Mutating a minibinder against a Latescibacteria phytanoyl-CoA dioxygenase

The binder covers a largely hydrophobic surface of phytanoyl-CoA dioxygenase from a Latescibacteria bacterium, made up of a sheet face, neighbouring helices and loops, and the N-terminal segment. The binder is a 67-residue miniprotein with one helix and three strands. Every structure and outcome here is computed, and none rests on a binding measurement.

Target sequence: MSQNALYTPPNPKAVADGPGGWHLDDLVHFPLPTHIPRHDPDIPLPCFVMQIFTPLTDVEEVKYGPTQVIPGSHYAGRRPEEQDHPMFDGNKTYSFLTRKRHAYMFNNQMWHRGAPNASDRTRLMAGVTYSKRFVSQKFYPFIDYHMPDHIWTDASPRLQRMLGRHEKGAYG

Starting binder: SELEEEYSEVARSSGRVLLRFLKAQGEDDAEALLMFIFRVPGTDEIIYVFAMIDPAEDTVDVELFHD

Folding the sequences together gives this model.
Amino acid sequence: MSQNALYTPPNPKAVADGPGGWHLDDLVHFPLPTHIPRHDPDIPLPCFVMQIFTPLTDVEEVKYGPTQVIPGSHYAGRRPEEQDHPMFDGNKTYSFLTRKRHAYMFNNQMWHRGAPNASDRTRLMAGVTYSKRFVSQKFYPFIDYHMPDHIWTDASPRLQRMLGRHEKGAYG
Amino acid sequence: SELEEEYSEVARSSGRVLLRFLKAQGEDDAEALLMFIFRVPGTDEIIYVFAMIDPAEDTVDVELFHD
Repeated sequence: MSQNALYTPPNPKAVADGPGGWHLDDLVHFPLPTHIPRHDPDIPLPCFVMQIFTPLTDVEEVKYGPTQVIPGSHYAGRRPEEQDHPMFDGNKTYSFLTRKRHAYMFNNQMWHRGAPNASDRTRLMAGVTYSKRFVSQKFYPFIDYHMPDHIWTDASPRLQRMLGRHEKGAYG
Repeated sequence: SELEEEYSEVARSSGRVLLRFLKAQGEDDAEALLMFIFRVPGTDEIIYVFAMIDPAEDTVDVELFHD
């Protein structure tokens, strides 16, 4: 699972910590009908997909556009409707305020956003998505990816096995 | 180079966060792999970085390749 660096330039019209952009990724994995406000917190929901981000620049204040989440909102069974810092189960916005190279991760079903970059600096972020093997269809672009041959041959035996490279033999 | 070290550090930091998650989920036997594809700014060069995560051994190992 891979992704290029995410480049977020300064937005001179952005308001620090302003509203908007709240979402979850994909379809809602465990949707609920309107009259049921949340999944039972005593029953763990599976986590199929995690987002992992590593800043390439310091993001220690909200004005630099950190990733923000609403803790526990992966139990909501629905997308966020409120766009001015939604709340779930009494939980408010949490900001990932980190120095560069300090990675963090969250369930892709959690309500989240990139906060507006209201600073005078570009925010650089490396991102990757991790999923369990049985959800590989959600990463269709990686199914068609063609890795350069020299990486296959130069990789350690352990890396070759993890990449799924077959040994010569049965296929001829 | 300094860029290669930065990309390797990104992969290692991401790998250690995933390592902690896998251990917390009780998936100590599950190895994981992360692949990063970086385009070197101002060039056509691409750098691949792999982070191999082994919760049972408590390790994250990185391999870097130029295209």

The binder's helix lies across the target's Ile52, Thr54 and Met105, while its strands reach from the target's N-terminus to the helical patch around Leu159. Mutations always refer to the binder. Each candidate is made from, and compared with, the reference: the best design so far, initially the starting binder.

1. What does A32Q do in the first strand? Prediction: affinity is essentially unchanged, and the starting binder remains the reference. The binder's Ala32 only grazes the target's Tyr130 and Met162, whereas the longer glutamine rests against Tyr130. The binder's Glu9 also picks up a contact with target Arg101, but this added packing brings no evident benefit.

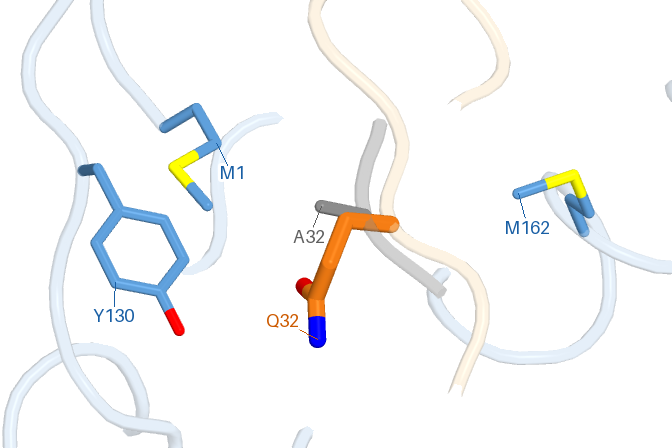
A32Q is shown near target Met1, Tyr130 and Met162, with the old side chain gray, the new one orange and target residues blue, as in all close-ups. The close-ups each come from a single predicted structure, whose polar contacts are dashed; only those that persist from model to model count as bonds in the text.

2. How does V17M/F65I fare? Prediction: the pair is tolerated, without displacing the reference. In the helix, Met17 keeps valine's contacts with target Ala103 and Met105 and adds Tyr104. In the third strand, Ile65 retains phenylalanine's contacts with target Ile151, Asp154 and Ala155 but no longer reaches Leu159. Both replacements remain hydrophobic, which probably suits these sites, although a gain at one could mask a loss at the other.

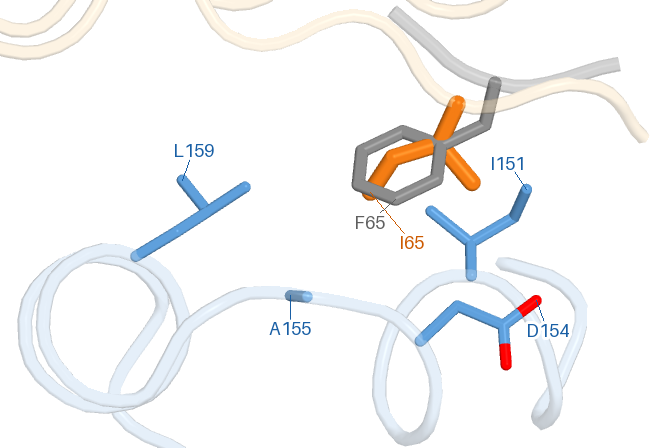
F65I is shown with target Ile151, Asp154, Ala155 and Leu159.

3. What follows from S13W/F36R? Prediction: binding is impaired, and the pair is dropped. In the reference, helix residue Ser13 hydrogen-bonds to the backbone of target Arg101, and first-strand Phe36 sits against target Val128. The candidate cannot be placed reliably, so its contacts are unknown. Tryptophan may be too bulky for the serine's site, and arginine would put a charge against a hydrocarbon surface; either could be responsible.

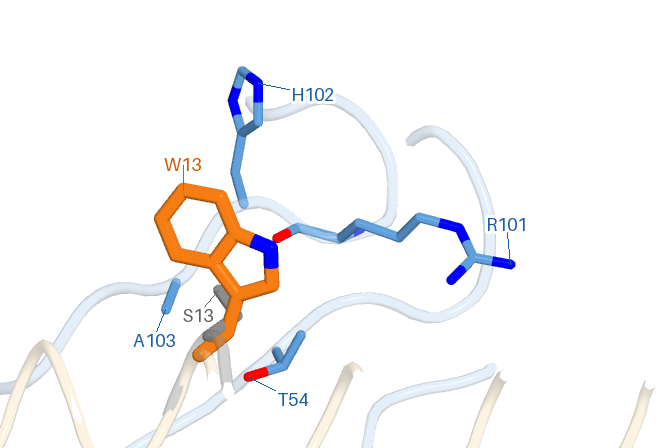
S13W is shown with target Thr54, Arg101, His102 and Ala103.

4. What is the effect of L18Q/F65V? Prediction: affinity is much lower, so the reference stands. The binder's Leu18 normally lies against target Ile52 and Tyr130, and its Phe65 covers the patch around target Ile151. No dependable pose emerges for the candidate. Since isoleucine is accepted at 65 in candidate 2, suspicion falls on the polar glutamine at 18, but the still smaller valine may also leave too much uncovered.

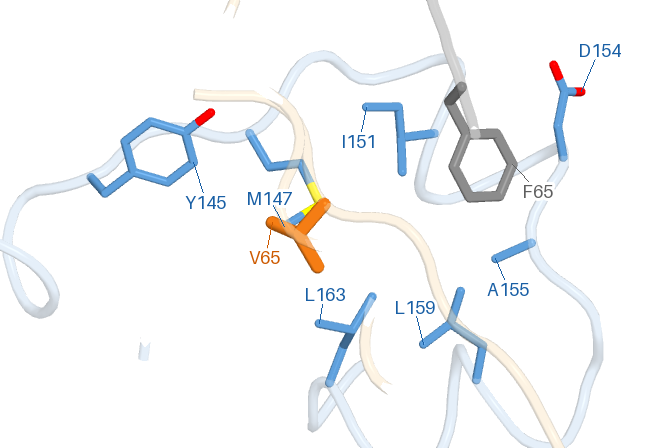
F65V is laid onto the reference pose near target Ile151, Asp154, Ala155 and Leu159.

5. Where does I37R/D61S lead? Prediction: this is expected to be a stronger binder, and it becomes the reference. First-strand Ile37 packs against target Ser2 and Tyr145, while Arg37 only brushes Asn4 and Tyr145. In the third strand, Ser61 gives up aspartate's salt bridge to target Arg158 and hardly meets it. Both sites lose contact, so these interactions do not explain the gain, and neither mutation can be credited alone.

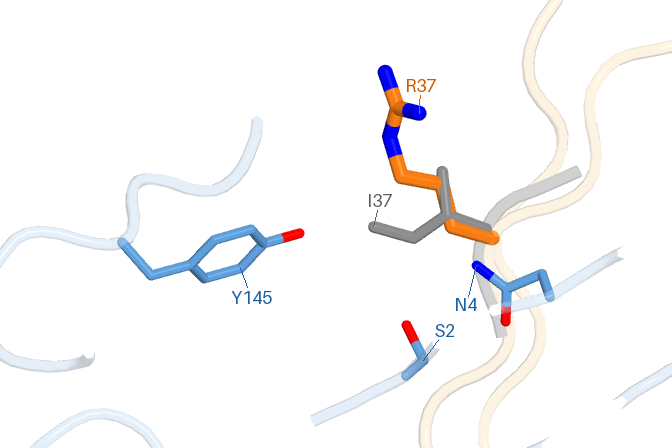
I37R is shown with target Ser2, Asn4 and Tyr145.

6. How does the binder respond to S14L/L33E? Prediction: the pair is highly damaging and is discarded. Helix residue Ser14 hydrogen-bonds to target Thr54, and first-strand Leu33 nestles among target Leu159, Met162 and Leu163. The candidate's binding position is uncertain. Leucine cannot make the serine's side-chain bond, and glutamate would bring a charge into a greasy patch, so both are plausible causes.

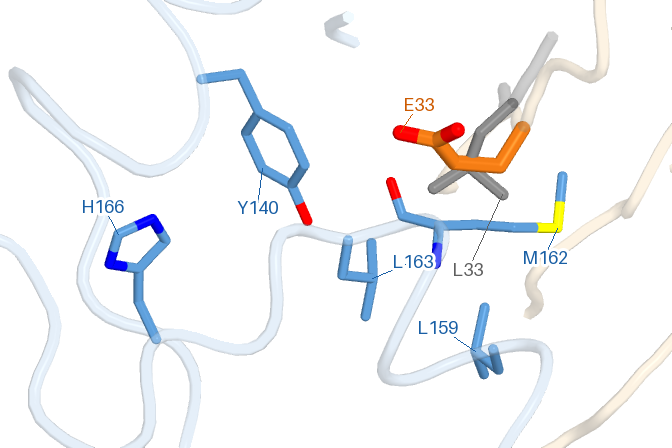
L33E is shown with target Tyr140, Leu159, Met162, Leu163 and His166.

7. What comes of L22M/A32Q/M35Y/R37L? Prediction: the combination is expected to hurt badly and is not kept. All four original residues touch the target lightly: Leu22 and Ala32 near target Tyr130, Met35 and Arg37 near target Asn4. With no trustworthy model of the new complex, the cause is unresolved. A32Q is harmless alone in candidate 1, which points tentatively to the other mutations.

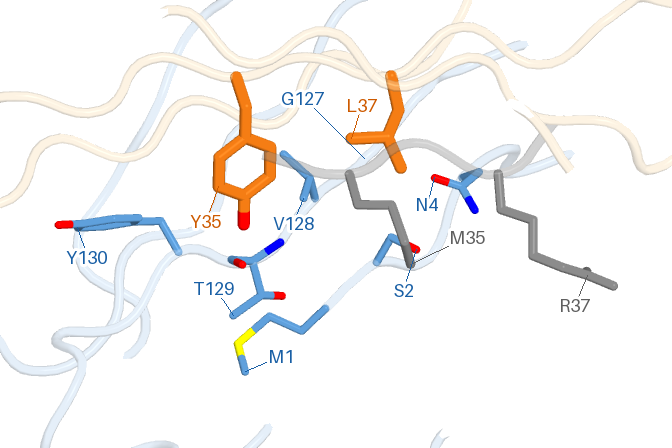
M35Y/R37L is laid onto the reference pose near target Met1, Ser2, Asn4 and Val128.

8. What happens with V17F/L18Y in the helix? Prediction: a far weaker binder results, leaving the reference in place. The binder's Val17 meets target Ala103, Tyr104 and Met105, and its Leu18 meets Ile52 and Tyr130. The candidate has no convincing pose. Adjacent aromatic rings may crowd the space between helix and sheet, even though flexible methionine fits at 17 in candidate 2.

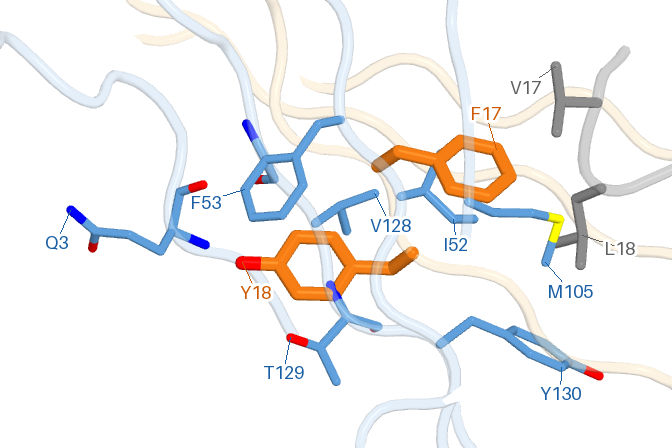
V17F/L18Y is laid onto the reference pose near target Ile52, Met105, Val128 and Tyr130.

9. What does M35R change in the first strand? Prediction: affinity is much higher, and this candidate is the new reference. The binder's Met35 only skims target Met1, Asn4, Val128 and Met147, whereas Arg35 lies against Tyr145. Nearby, the binder's Arg37 gains a backbone-to-backbone hydrogen bond with target Asn4 and its Arg39 contacts Gln3, although its Leu33 loses Leu159. The single mutation accounts for the gain, perhaps because a polar residue here lets the strand settle against the target's N-terminal segment.

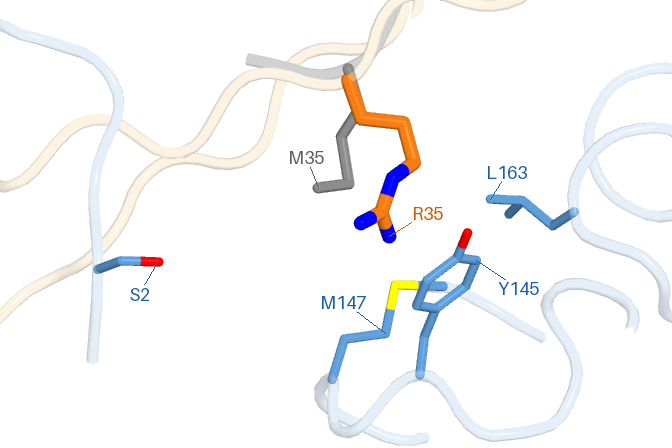
M35R is shown with target Ser2, Tyr145, Met147 and Leu163.

10. Does R39Q, further along that strand, matter? Prediction: it is neutral and is not adopted here. The binder's Arg39 hydrogen-bonds to the backbone of target Met1 and leans on Gln3. Glutamine keeps the packing and bonds to Gln3 through its own backbone, while the binder's Arg37 gains a bond to the backbone of target Ser2. The exchange appears even, suggesting that positive charge at 39 is dispensable.

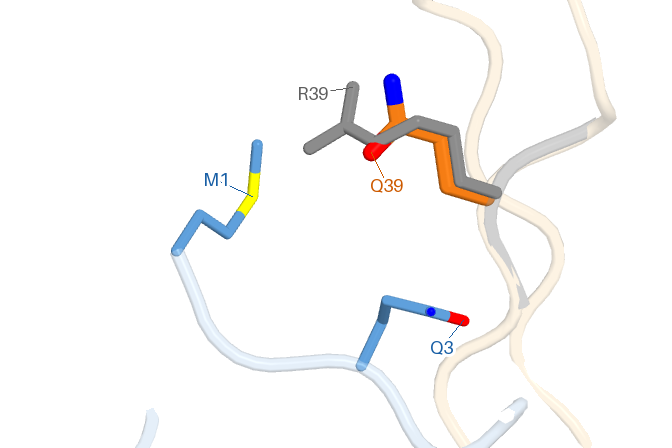
R39Q is shown with target Met1 and Gln3.

11. How does S14N/L22Y/R39K/Y48V compare? Prediction: binding is severely impaired, and the set is rejected. In the reference, Ser14 bonds to target Thr54, Leu22 grazes Tyr130, Arg39 meets Met1 and Gln3, and second-strand Tyr48 covers Met147, Pro148 and Ile151. The new contacts cannot be modelled with confidence. Lysine is the most conservative substitution; enlarging the helix residues or removing the ring at 48 seems likelier to be costly.

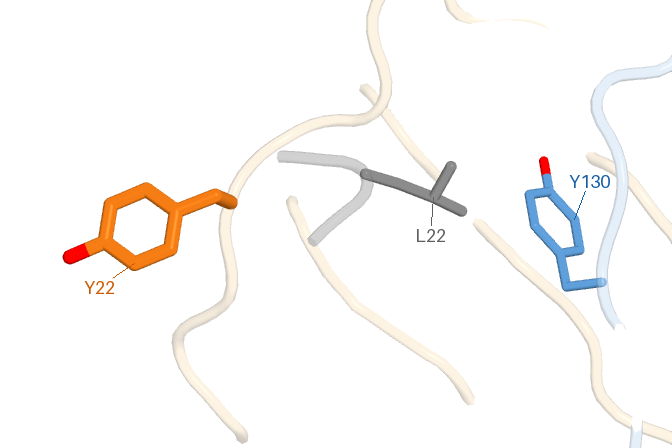
L22Y is laid onto the reference pose beside target Tyr130.

12. What is the result of V17T/F38W? Prediction: affinity is sharply lower, so neither mutation is retained. Thr17 keeps valine's contacts with target Ala103 and Met105 and adds Tyr104. First-strand Trp38 keeps phenylalanine's contacts with target Asn4 and Ala126 and adds Ala5 and Leu56. Meanwhile, the binder's Glu6 and Val10 lose Leu56, and its Phe36 loses Asn4. The larger ring may displace its neighbours, though threonine's hydroxyl could also suit the hydrophobic sheet poorly.

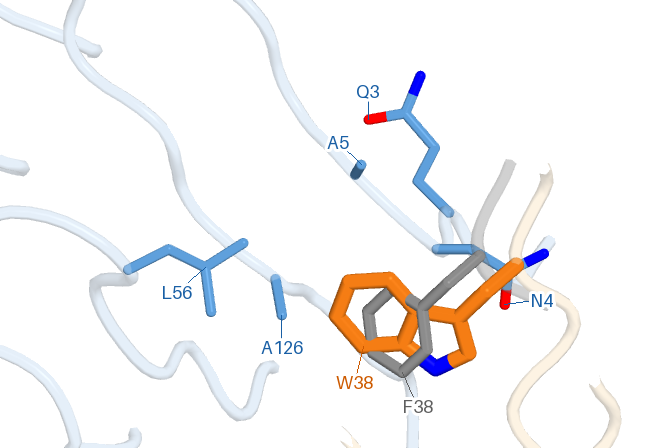
F38W is shown with target Gln3, Asn4, Ala5, Leu56 and Ala126.

13. What does V10A/R16E/R39Q/D67S bring? Prediction: the set is advantageous and becomes the reference. In the helix, Ala10 loses valine's contact with target Leu56 but stays against Thr54 and gains a backbone hydrogen bond to it. Gln39 behaves as in candidate 10, and the binder's Leu33 regains target Leu159. Position 16 has no steady contact before or after, and terminal position 67 still only brushes target Pro148 and His150. A smaller residue at 10 may let the helix sit closer, but its contribution is not isolated.

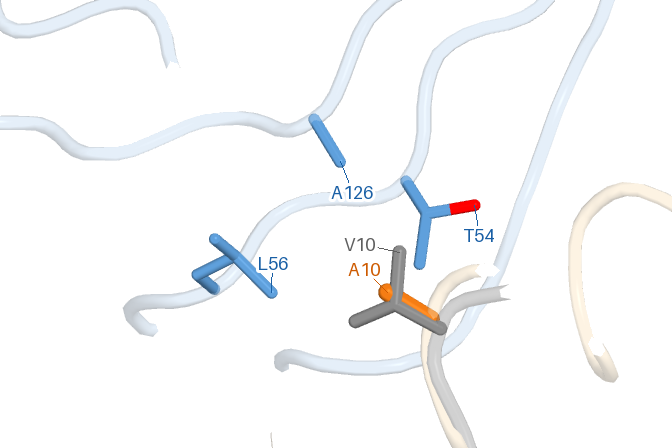
V10A is shown with target Thr54, Leu56 and Ala126.

14. What about E9Q in the helix? Prediction: there is no appreciable change, and the reference holds. The binder's Glu9 both packs against target Arg101 and forms a salt bridge with it, whereas neutral glutamine keeps only the packing. The binder's Glu6 forms a salt bridge to Arg101 instead, which may compensate.

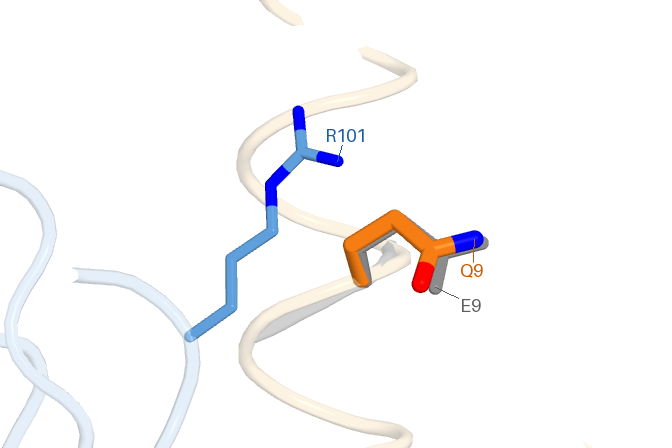
E9Q is shown beside target Arg101.

15. How does E9Q/D29G perform? Prediction: affinity stays about level, and the pair is not taken up. Gln9 again rests on target Arg101 without the salt bridge, and this time no replacement appears, so that charge pair seems to matter little. Binder loop position 29 makes no lasting target contact as either aspartate or glycine.

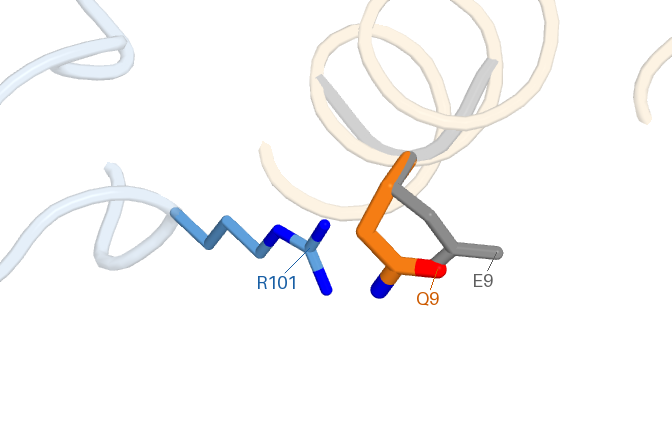
E9Q from this pair is shown beside target Arg101.

16. What is the outcome of E9P/R35N? Prediction: the pair is tolerated but does not replace the reference. Pro9 keeps the packing on target Arg101 without the salt bridge. Asn35 gives up arginine's packing on target Tyr145 and its hydrogen bond to the Phe142 backbone, only grazing Asn4 and Val128. Elsewhere, the binder's Leu3 reaches target Leu56 and its Glu6 pairs with Lys100, while its Leu33 and Phe50 lose some hydrophobic contacts. These shifts may balance, and arginine's particular contacts at 35 appear not to be essential.

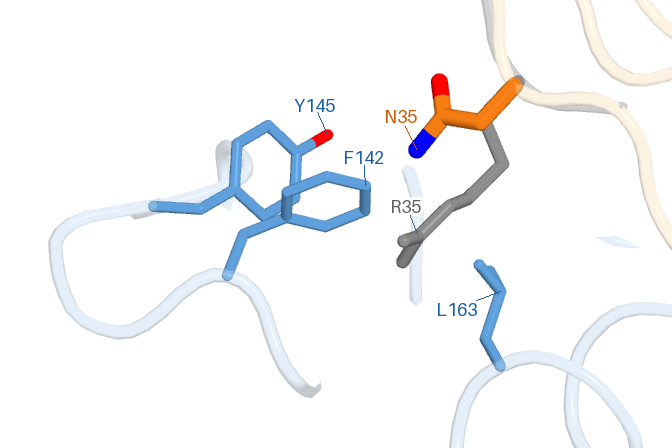
R35N is shown with target Phe142, Tyr145 and Leu163.

The best design overall is candidate 13, which differs from the start by V10A/R16E/M35R/I37R/R39Q/D61S/D67S. Its predicted affinity is far higher, and its interface is modelled with confidence.

Final binder: SELEEEYSEAARSSGEVLLRFLKAQGEDDAEALLRFRFQVPGTDEIIYVFAMIDPAEDTVSVELFHS

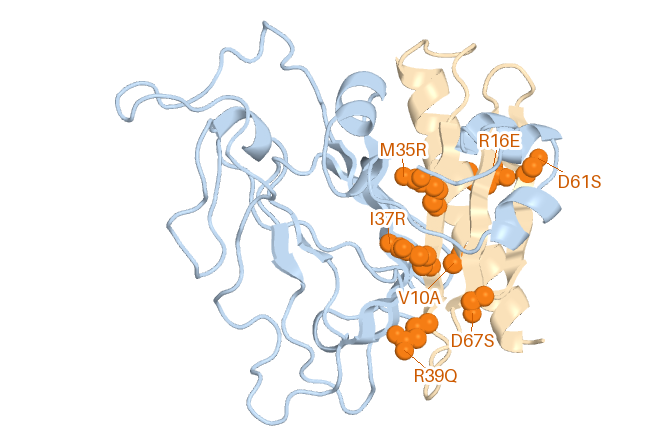
The whole final complex is shown with the target pale blue, the binder pale orange and the side chains that differ from the start as orange spheres.

The predictions favor a binder that covers both of this target's hydrophobic areas. On the sheet, binder Val17, Leu18, Phe21, Leu34, Phe36 and Phe38 supply nonpolar side chains for target Ile52, Met105, Ala126, Val128 and Tyr130. Around target Ile151 and Leu159, binder Leu33, Tyr48, Phe50, Met52 and Phe65 do the same. Small helix residues suit the area by target Thr54 and Arg101: alanine at 10 and hydrogen-bonding serines at 13 and 14.

Along the target's N-terminal segment and Tyr145, the predictions favor polar residues at binder positions 35, 37 and 39, with M35R the clearest individual gain. Salt bridges from positions 9 and 61 appear expendable. The changes to avoid are extra bulk at 13, 14 or 38, paired aromatics at 17 and 18, polar or charged groups at 18, 33 or 36, and loss of the ring at 48, although each of these warnings comes from mutations tested in combination.